The target was a bacterial cupin domain protein: MSKHKTMTDRQQIAADWAARGFSCELWTDPPGQRWEGFTHATDEVVIVLEGEMEFEVEGQVHHPQPGEELFIPAGASHSARNIGGQTARWLYGYGAGHEE

The starting minibinder was: QSLKEIVQKYIKRFKLVSENGPPKEYYDLRLEFIEELSGFSSPDVLYELYEELKSDSFESLSDEAQFLMYKAVQKFLNKFGFEDYLEFLDFIQ

Computed backbone of the complex, before any changes:
Amino acid sequence: MSKHKTMTDRQQIAADWAARGFSCELWTDPPGQRWEGFTHATDEVVIVLEGEMEFEVEGQVHHPQPGEELFIPAGASHSARNIGGQTARWLYGYGAGHEE
Amino acid sequence: QSLKEIVQKYIKRFKLVSENGPPKEYYDLRLEFIEELSGFSSPDVLYELYEELKSDSFESLSDEAQFLMYKAVQKFLNKFGFEDYLEFLDFIQ
């Protein structure tokens, strides 16, 4: 995907996520980067923009395609890993509608 | 107050943040860190920042605490023209 198309997709994703009550932030990881054992009280959505990512959610492994949304429920233990040989770029968003 | 003192202060604070804290508390702590870092406008502090993020105390934090601090640092680095933390690493290394 060209850099121009990726930026356009990001703007559309951010608008969609905002309409559903989710924030939207970009993150980049070098090859081999791992983030293990996250837990938070809000729902989370993620979309990979570039590269190859593995997400483990409550022990279940996911390999979302670029542009494919993955939902991570509030309280779920999860990890994010760049399993590709290149820099990965991905979006994450936190929701607000699941707290008392 | 030196950059080292600020980074070490927030290493301790992020270490103490409850795993079950609400997302607002994470944002508040991150925003406080960003604001304190914003007092440094000279690029002379960037190597010191890199060194503190490689310190034993920082590396002993959970992945989540490290990630939250990296998010705050990334915002600070934007003012020096770095898009993200990876670009900064490529520059400083």

All structures and binding effects described here are model predictions, and experiments might show something different.

Round 1 combined the binder mutations E64I, Y70F and L86R, and the variant came out behind the starting design in the prediction. In that parent, E64 lay against target F38, Y70 against target W27 and W35, and L86 against target P30. The variant could not be placed reliably on the target, so there were no new contacts to compare and no single mutation could be blamed.

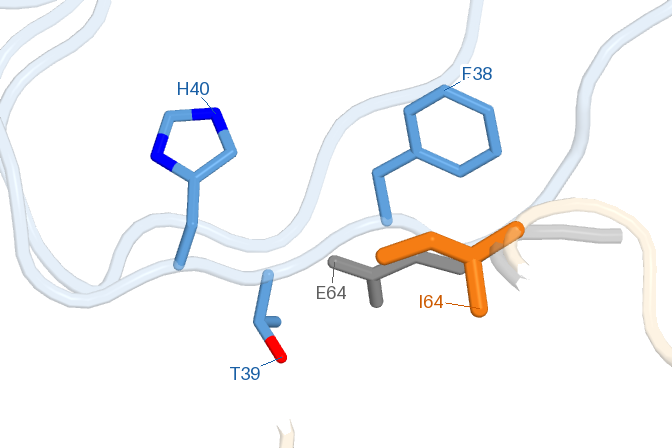
Binder E64I beside target F38, T39 and H40, with the old side chain in gray, the new one in orange and target residues in blue. Here and below, any dashes link polar atoms that lie close in one sampled model; the text counts only contacts that most of the models share.

Round 2 tried G21Y, and predicted binding stayed about the same. Neither glycine nor tyrosine at this binder loop position kept up any contact with the target, so the added ring apparently had nothing to work with.

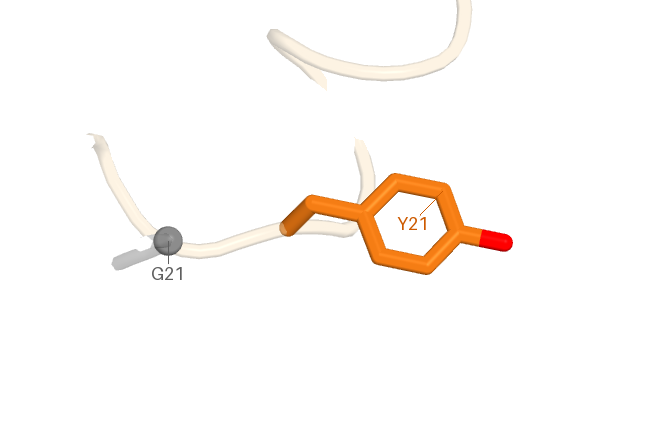
Binder G21Y, with the old binder overlaid on the new pose and no target residue near enough to draw.

Round 3 made D63Y, F67E and Y70V, all in binder helix 5, and gave a poorer predicted binder. D63 had hydrogen-bonded to the backbone of target E36, F67 had nestled among target W27, W35, F38 and Y92, and Y70 had shared the two tryptophans. No dependable pose emerged for the variant. Putting a carboxylate among aromatic rings was a plausible cost, since burying a charge strips it of water, but the other mutations could also have contributed.

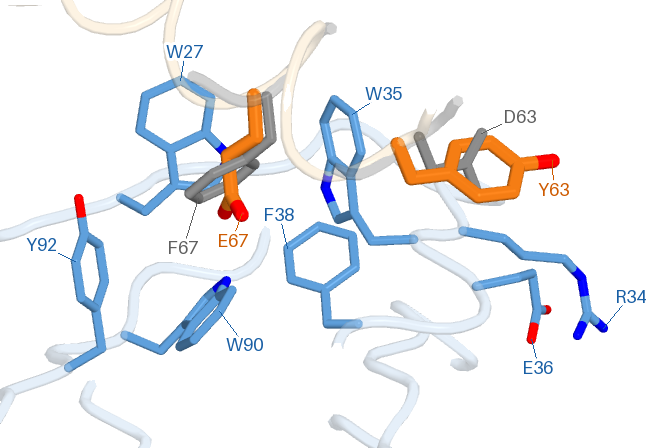
Binder F67E and D63Y, overlaid on the parent's pose, with target W27, W35, E36, F38 and Y92.

With E64Q in round 4, the prediction was essentially level with the parent. The glutamine kept the contact with target F38 and added a hydrogen bond to the backbone of target T39, while binder Y27 settled against target Y94 and H98. An amide can donate a hydrogen bond where a carboxylate cannot, but the extra contacts brought no clear benefit and the mutation was not kept.

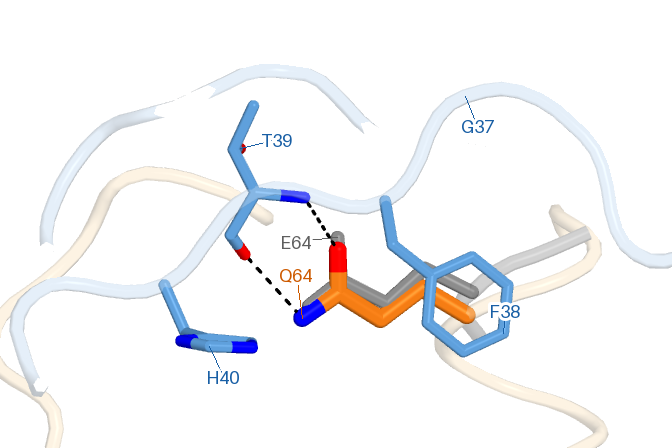
Binder E64Q alongside target G37, F38, T39 and H40.

Round 5 brought Y27H, E64S and L86I together, and the modelled interface deteriorated. Binder Y27 had only grazed target E25 and Y94, whereas E64 and L86 had rested on target F38 and P30, respectively. Serine may have been too short to cover the phenylalanine, but the variant's placement was too uncertain to confirm that.

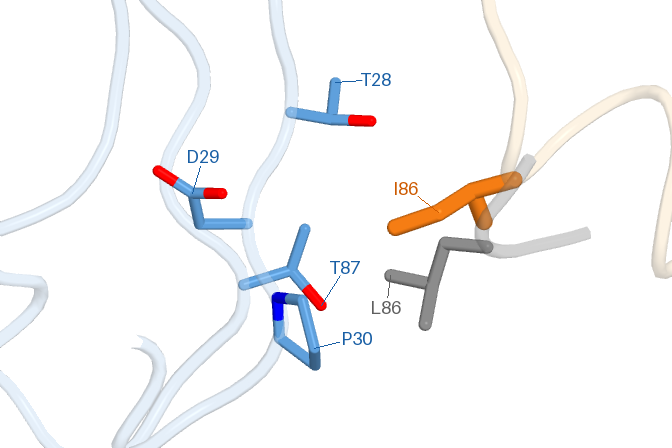
Binder L86I near target T28, D29, P30 and T87.

D84Y alone, in round 6, produced a far poorer predicted binder. The aspartate, in the binder loop before helix 6, had fitted against target T28 and hydrogen-bonded to it. With tyrosine there, no convincing complex was found. This suggested that the site suited a small hydrogen-bond acceptor, although the aspartate might also have been shaping its own loop.

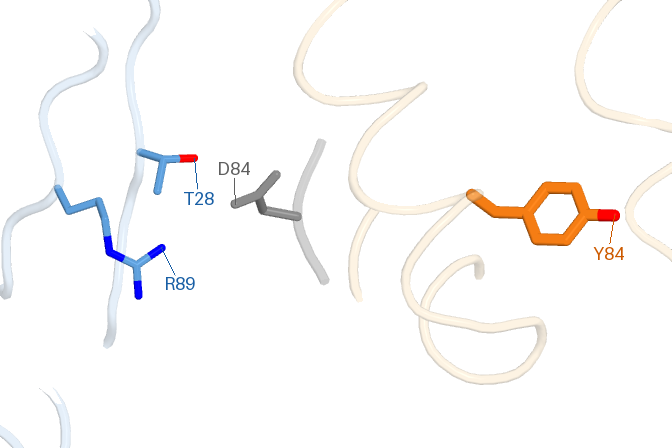
Binder D84Y, overlaid on the parent's pose, with target T28 and R89.

Round 7 tested E83D, which made no real difference to the prediction. In the parent this loop glutamate only brushed target R89, and the shorter aspartate had no lasting contact at all. There seemed to have been little to lose, and the starting design remained the parent.

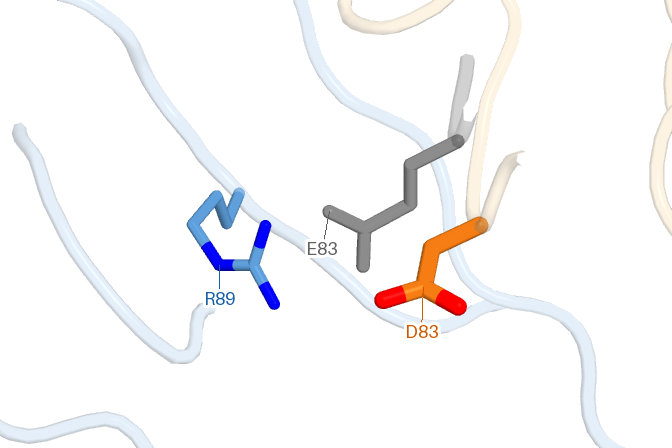
Binder E83D and target R89.

In round 8, D63E, Q66F and K71R left the variant far behind in the prediction. Along the parent's helix 5, D63 had met target W35 and E36, Q66 had skimmed target W35, and K71 had lain across target W27 and Y92. Two of the swaps preserved charge, but all three added length or bulk, so crowding was one possibility. Without a trustworthy pose, the cause stayed unresolved.

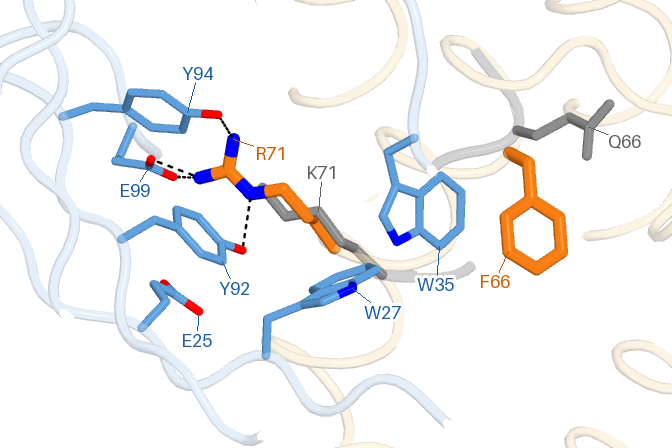
Binder K71R and Q66F with target E25, W27, W35, Y92, Y94 and E99.

Round 9 made the single mutation K71Q, and the modelled interface improved greatly. Where the lysine had simply leaned on target W27 and Y92, the glutamine stayed against Y92 and hydrogen-bonded to both target Y92 and Y94. Binder Y27 and R30 also gained contact with target Y94, and binder E64 picked up a hydrogen bond to the backbone of target T39. A neutral amide probably suited this spot because it could pair with tyrosine hydroxyls without bringing a charge into a sheltered site. This variant became the parent.

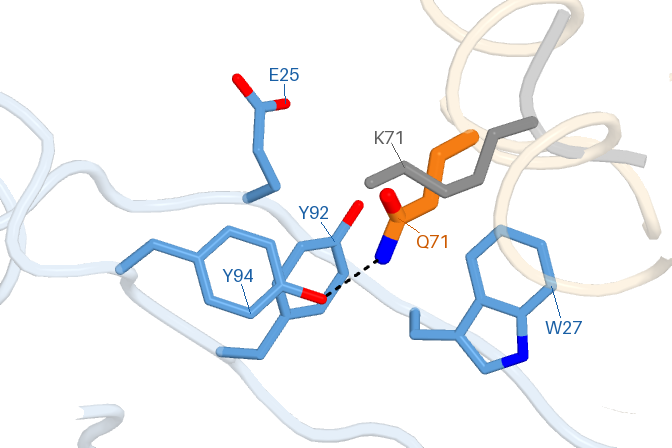
Binder K71Q among target E25, W27, Y92 and Y94.

Round 10 added Y27L, D63Q and E64Q, giving a better predicted binder. In binder helix 2, L27 kept the tyrosine's contacts with target H40 and Y94 and also reached T42 and H98. Binder Q63 stayed on target W35 and hydrogen-bonded to the backbone of target R34 as well as E36. Binder Q64 made the same contacts as the glutamate, while binder Q71 lost its hydrogen bond to target Y92 and fitted more closely against Y94. The new contacts pointed toward positions 27 and 63, but neither mutation was tested alone. All three were carried forward with K71Q as the new parent.

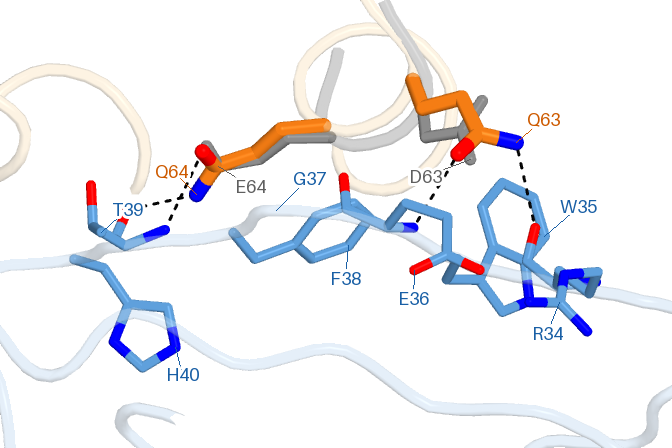
Binder D63Q and E64Q along the target stretch from R34 to H40.

The round 11 variant, with E35R, Y70M and L86M, fell behind that parent in the prediction. Binder R35 formed a salt bridge with target E100 where the glutamate had been unengaged. However, binder M70 held target W27 without W35, and binder M86 only flicked past target T28 and T87, whereas leucine had sat against T28 and P30. The lost packing may have outweighed the new ion pair, since salt bridges often contribute little when exposed to water.

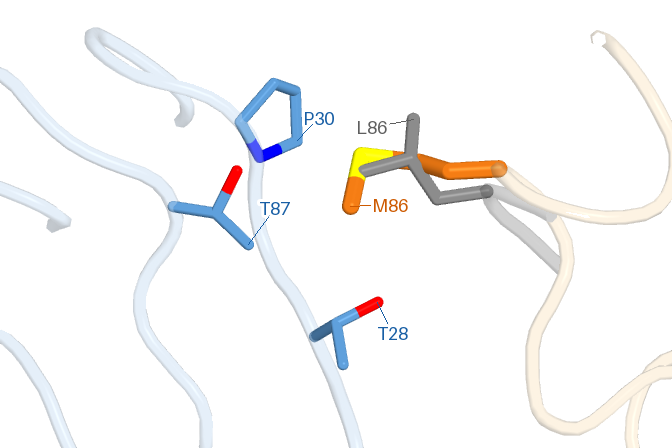
Binder L86M beside target T28, P30 and T87.

Round 12 introduced Y85Q in binder helix 6, and the modelled interface deteriorated sharply. The local contacts did not explain this: tyrosine had made only glancing contact with target W27, while glutamine lay against it and hydrogen-bonded to the backbone of target T28. Elsewhere, though, binder L27 lost target H98 and binder Y70 lost target W35. One inference was that the ring helped hold the binder's own helices in position.

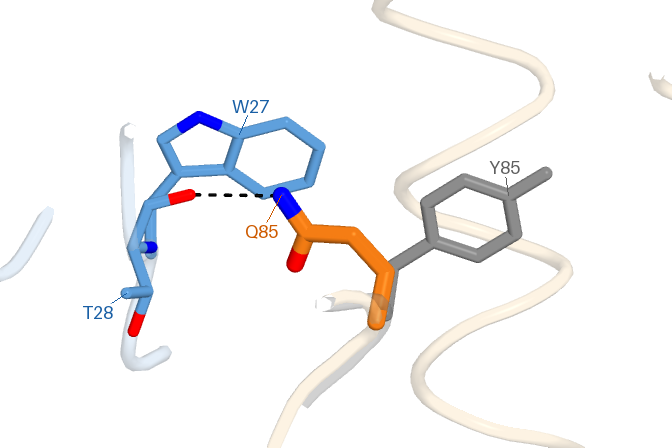
Binder Y85Q next to target W27 and T28.

K24D in round 13 left predicted binding about where it was. Both lysine and aspartate at this helix 2 position touched target A41. Reversing the charge apparently mattered little beside a small, uncharged side chain, and the parent kept its lysine.

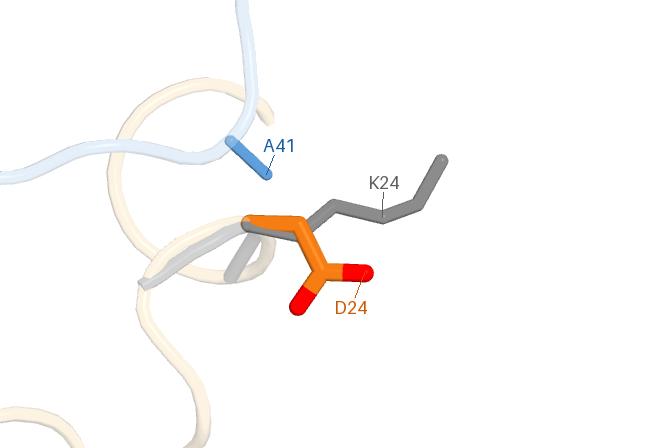
Binder K24D and target A41.

Round 14 tried P23D, which was a near tie in the prediction. Binder P23 had rested against target T39 and H40, while the aspartate made only faint contact with target H40 and A41. The proline's contacts therefore seemed to carry little weight, though the swap offered no gain and was not retained.

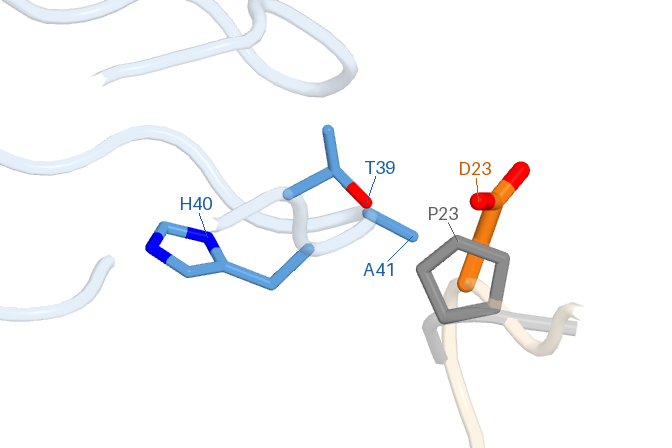
Binder P23D near target T39, H40 and A41.

F67L, in round 15, yielded a poorer predicted binder. The phenylalanine had contacted target W27, W35, F38 and W90, and leucine kept all but W90. Binder Q71 also lost its close fit against target Y94. Being hydrophobic was evidently not enough here, and the larger, flat ring probably filled this aromatic hollow more completely.

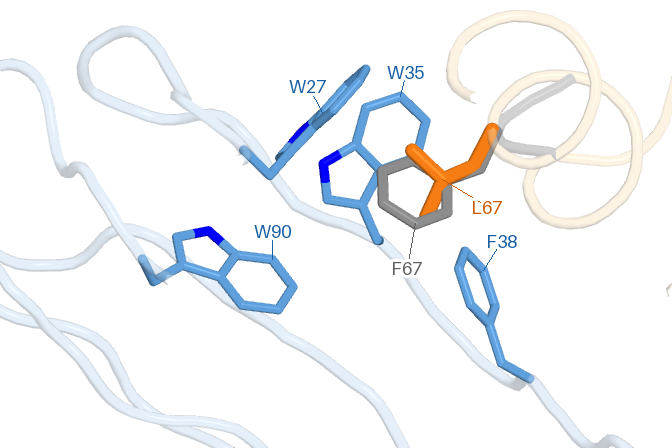
Binder F67L among target W27, W35, F38 and W90.

Round 16 made L27Q, and the modelled interface got worse. Binder L27 had been tucked against target H40, T42, Y94 and H98, whereas glutamine only grazed the first three and missed H98. A branched, nonpolar side chain likely fitted among these rings better than a flexible amide that favors water.

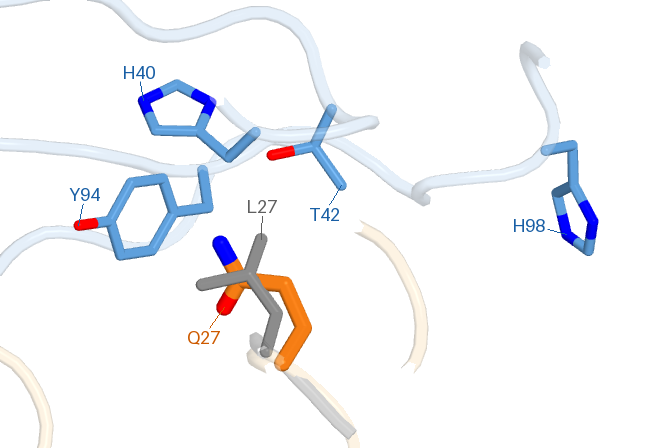
Binder L27Q with target H40, T42, Y94 and H98.

In round 17, Q71N came out far behind in the prediction. Binder Q71 had lain against target Y92 and Y94 and hydrogen-bonded to Y94. Asparagine made only a hydrogen bond to target Y92, and a new contact between that tyrosine and binder F67 did not compensate. The same amide was now on a chain one methylene shorter, so reach appeared to matter along with chemistry.

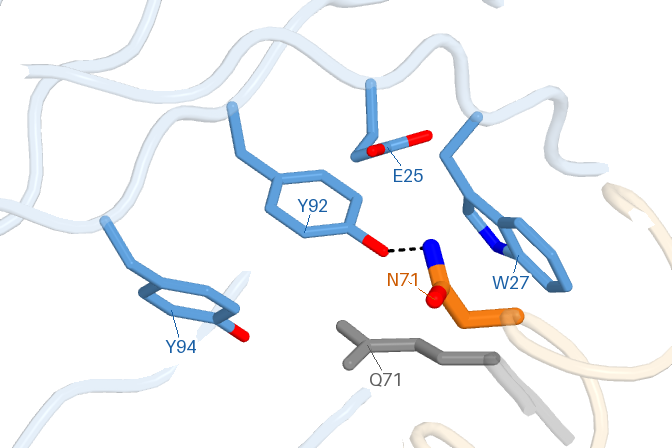
Binder Q71N among target E25, W27, Y92 and Y94.

Round 18 combined V7A, L31V and Y85Q, and the result was a much poorer predicted binder. Position 7, in binder helix 1, was off the interface either way. The light touches of binder L31 on target H98 and E99, and of binder Y85 on target W27, disappeared. Binder Q71 gained target W27, but binder Q74 lost both that ring and its hydrogen bond to the backbone of target L26, and binder L27 lost target H98. Given round 12, Y85Q could have accounted for much of the drop, though the other two mutations may have loosened the fold.

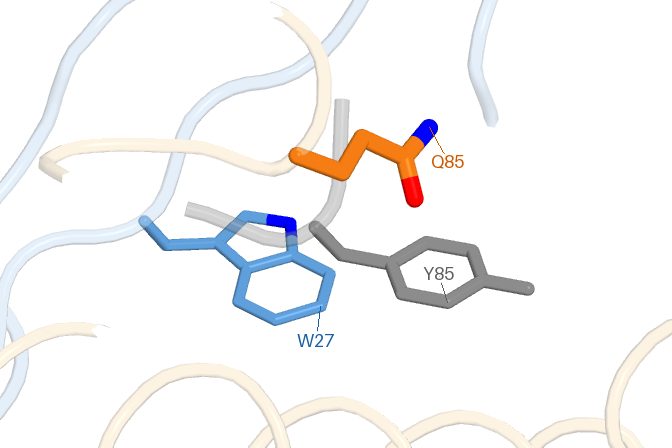
Binder Y85Q beside target W27.

With Y70L, Y85M and L86M in round 19, the modelled interface deteriorated. Binder L70 kept target W27 but lost W35, as methionine had in round 11. Binder M85 gave up the tyrosine's slight contact with target W27, and binder M86 kept target P30 while trading T28 for T87. Binder Q71 gained contact with target W27. The result fitted a preference for rings at binder positions 70 and 85, without separating the three effects.

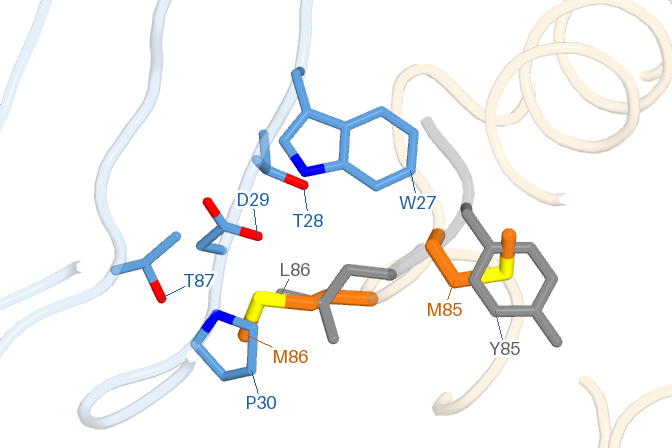
Binder L86M and Y85M with target W27, T28, D29, P30 and T87.

The best design overall was the round 10 variant, which carried Y27L, D63Q, E64Q and K71Q and was a far better predicted binder than the starting design.

Its sequence was: QSLKEIVQKYIKRFKLVSENGPPKEYLDLRLEFIEELSGFSSPDVLYELYEELKSDSFESLSQQAQFLMYQAVQKFLNKFGFEDYLEFLDFIQ

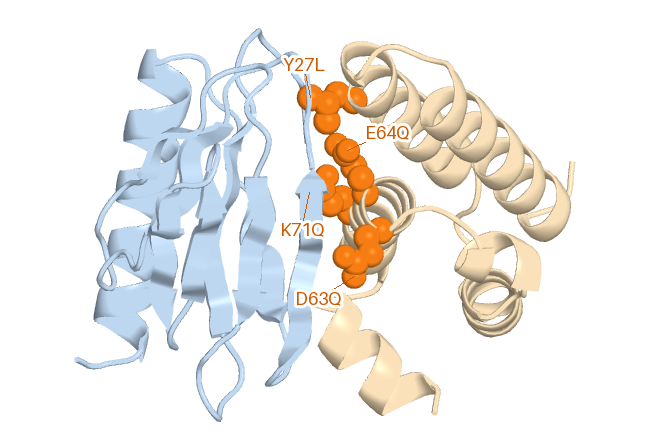
The whole final complex, with the target in pale blue, the binder in pale orange and the side chains that differ from the start as orange spheres.

Taken together, the predictions favored a binder that laid one helix across the target's aromatic patch of W27, W35, F38, W90, Y92 and Y94. The clearest preference was for glutamine at binder position 71, neutral and long enough to engage both target tyrosines, where lysine and asparagine each fared far worse. Phenylalanine was favored over leucine at binder position 67. Binder Y70 spanned target W27 and W35, although it was only ever replaced in combination. On helix 2, leucine was favored over glutamine at position 27, facing target H40, T42, Y94 and H98.

Around that center, the favored design used binder Q63, Q64 and Q74 to hydrogen-bond to the target backbone, D84 to hydrogen-bond to target T28, and L86 to cover target T28 and P30. Binder R30, K75 and E83 formed modelled salt bridges with target E100, E25 and R89, respectively, but their worth in that design was untested. Binder positions 21, 23 and 24 tolerated the one substitution tried at each. The predictions argued against a bulky ring at binder position 84, against shrinking the side chains at 67 or 71, and against giving up binder Y85, whose slight contact with the target understated its modelled importance.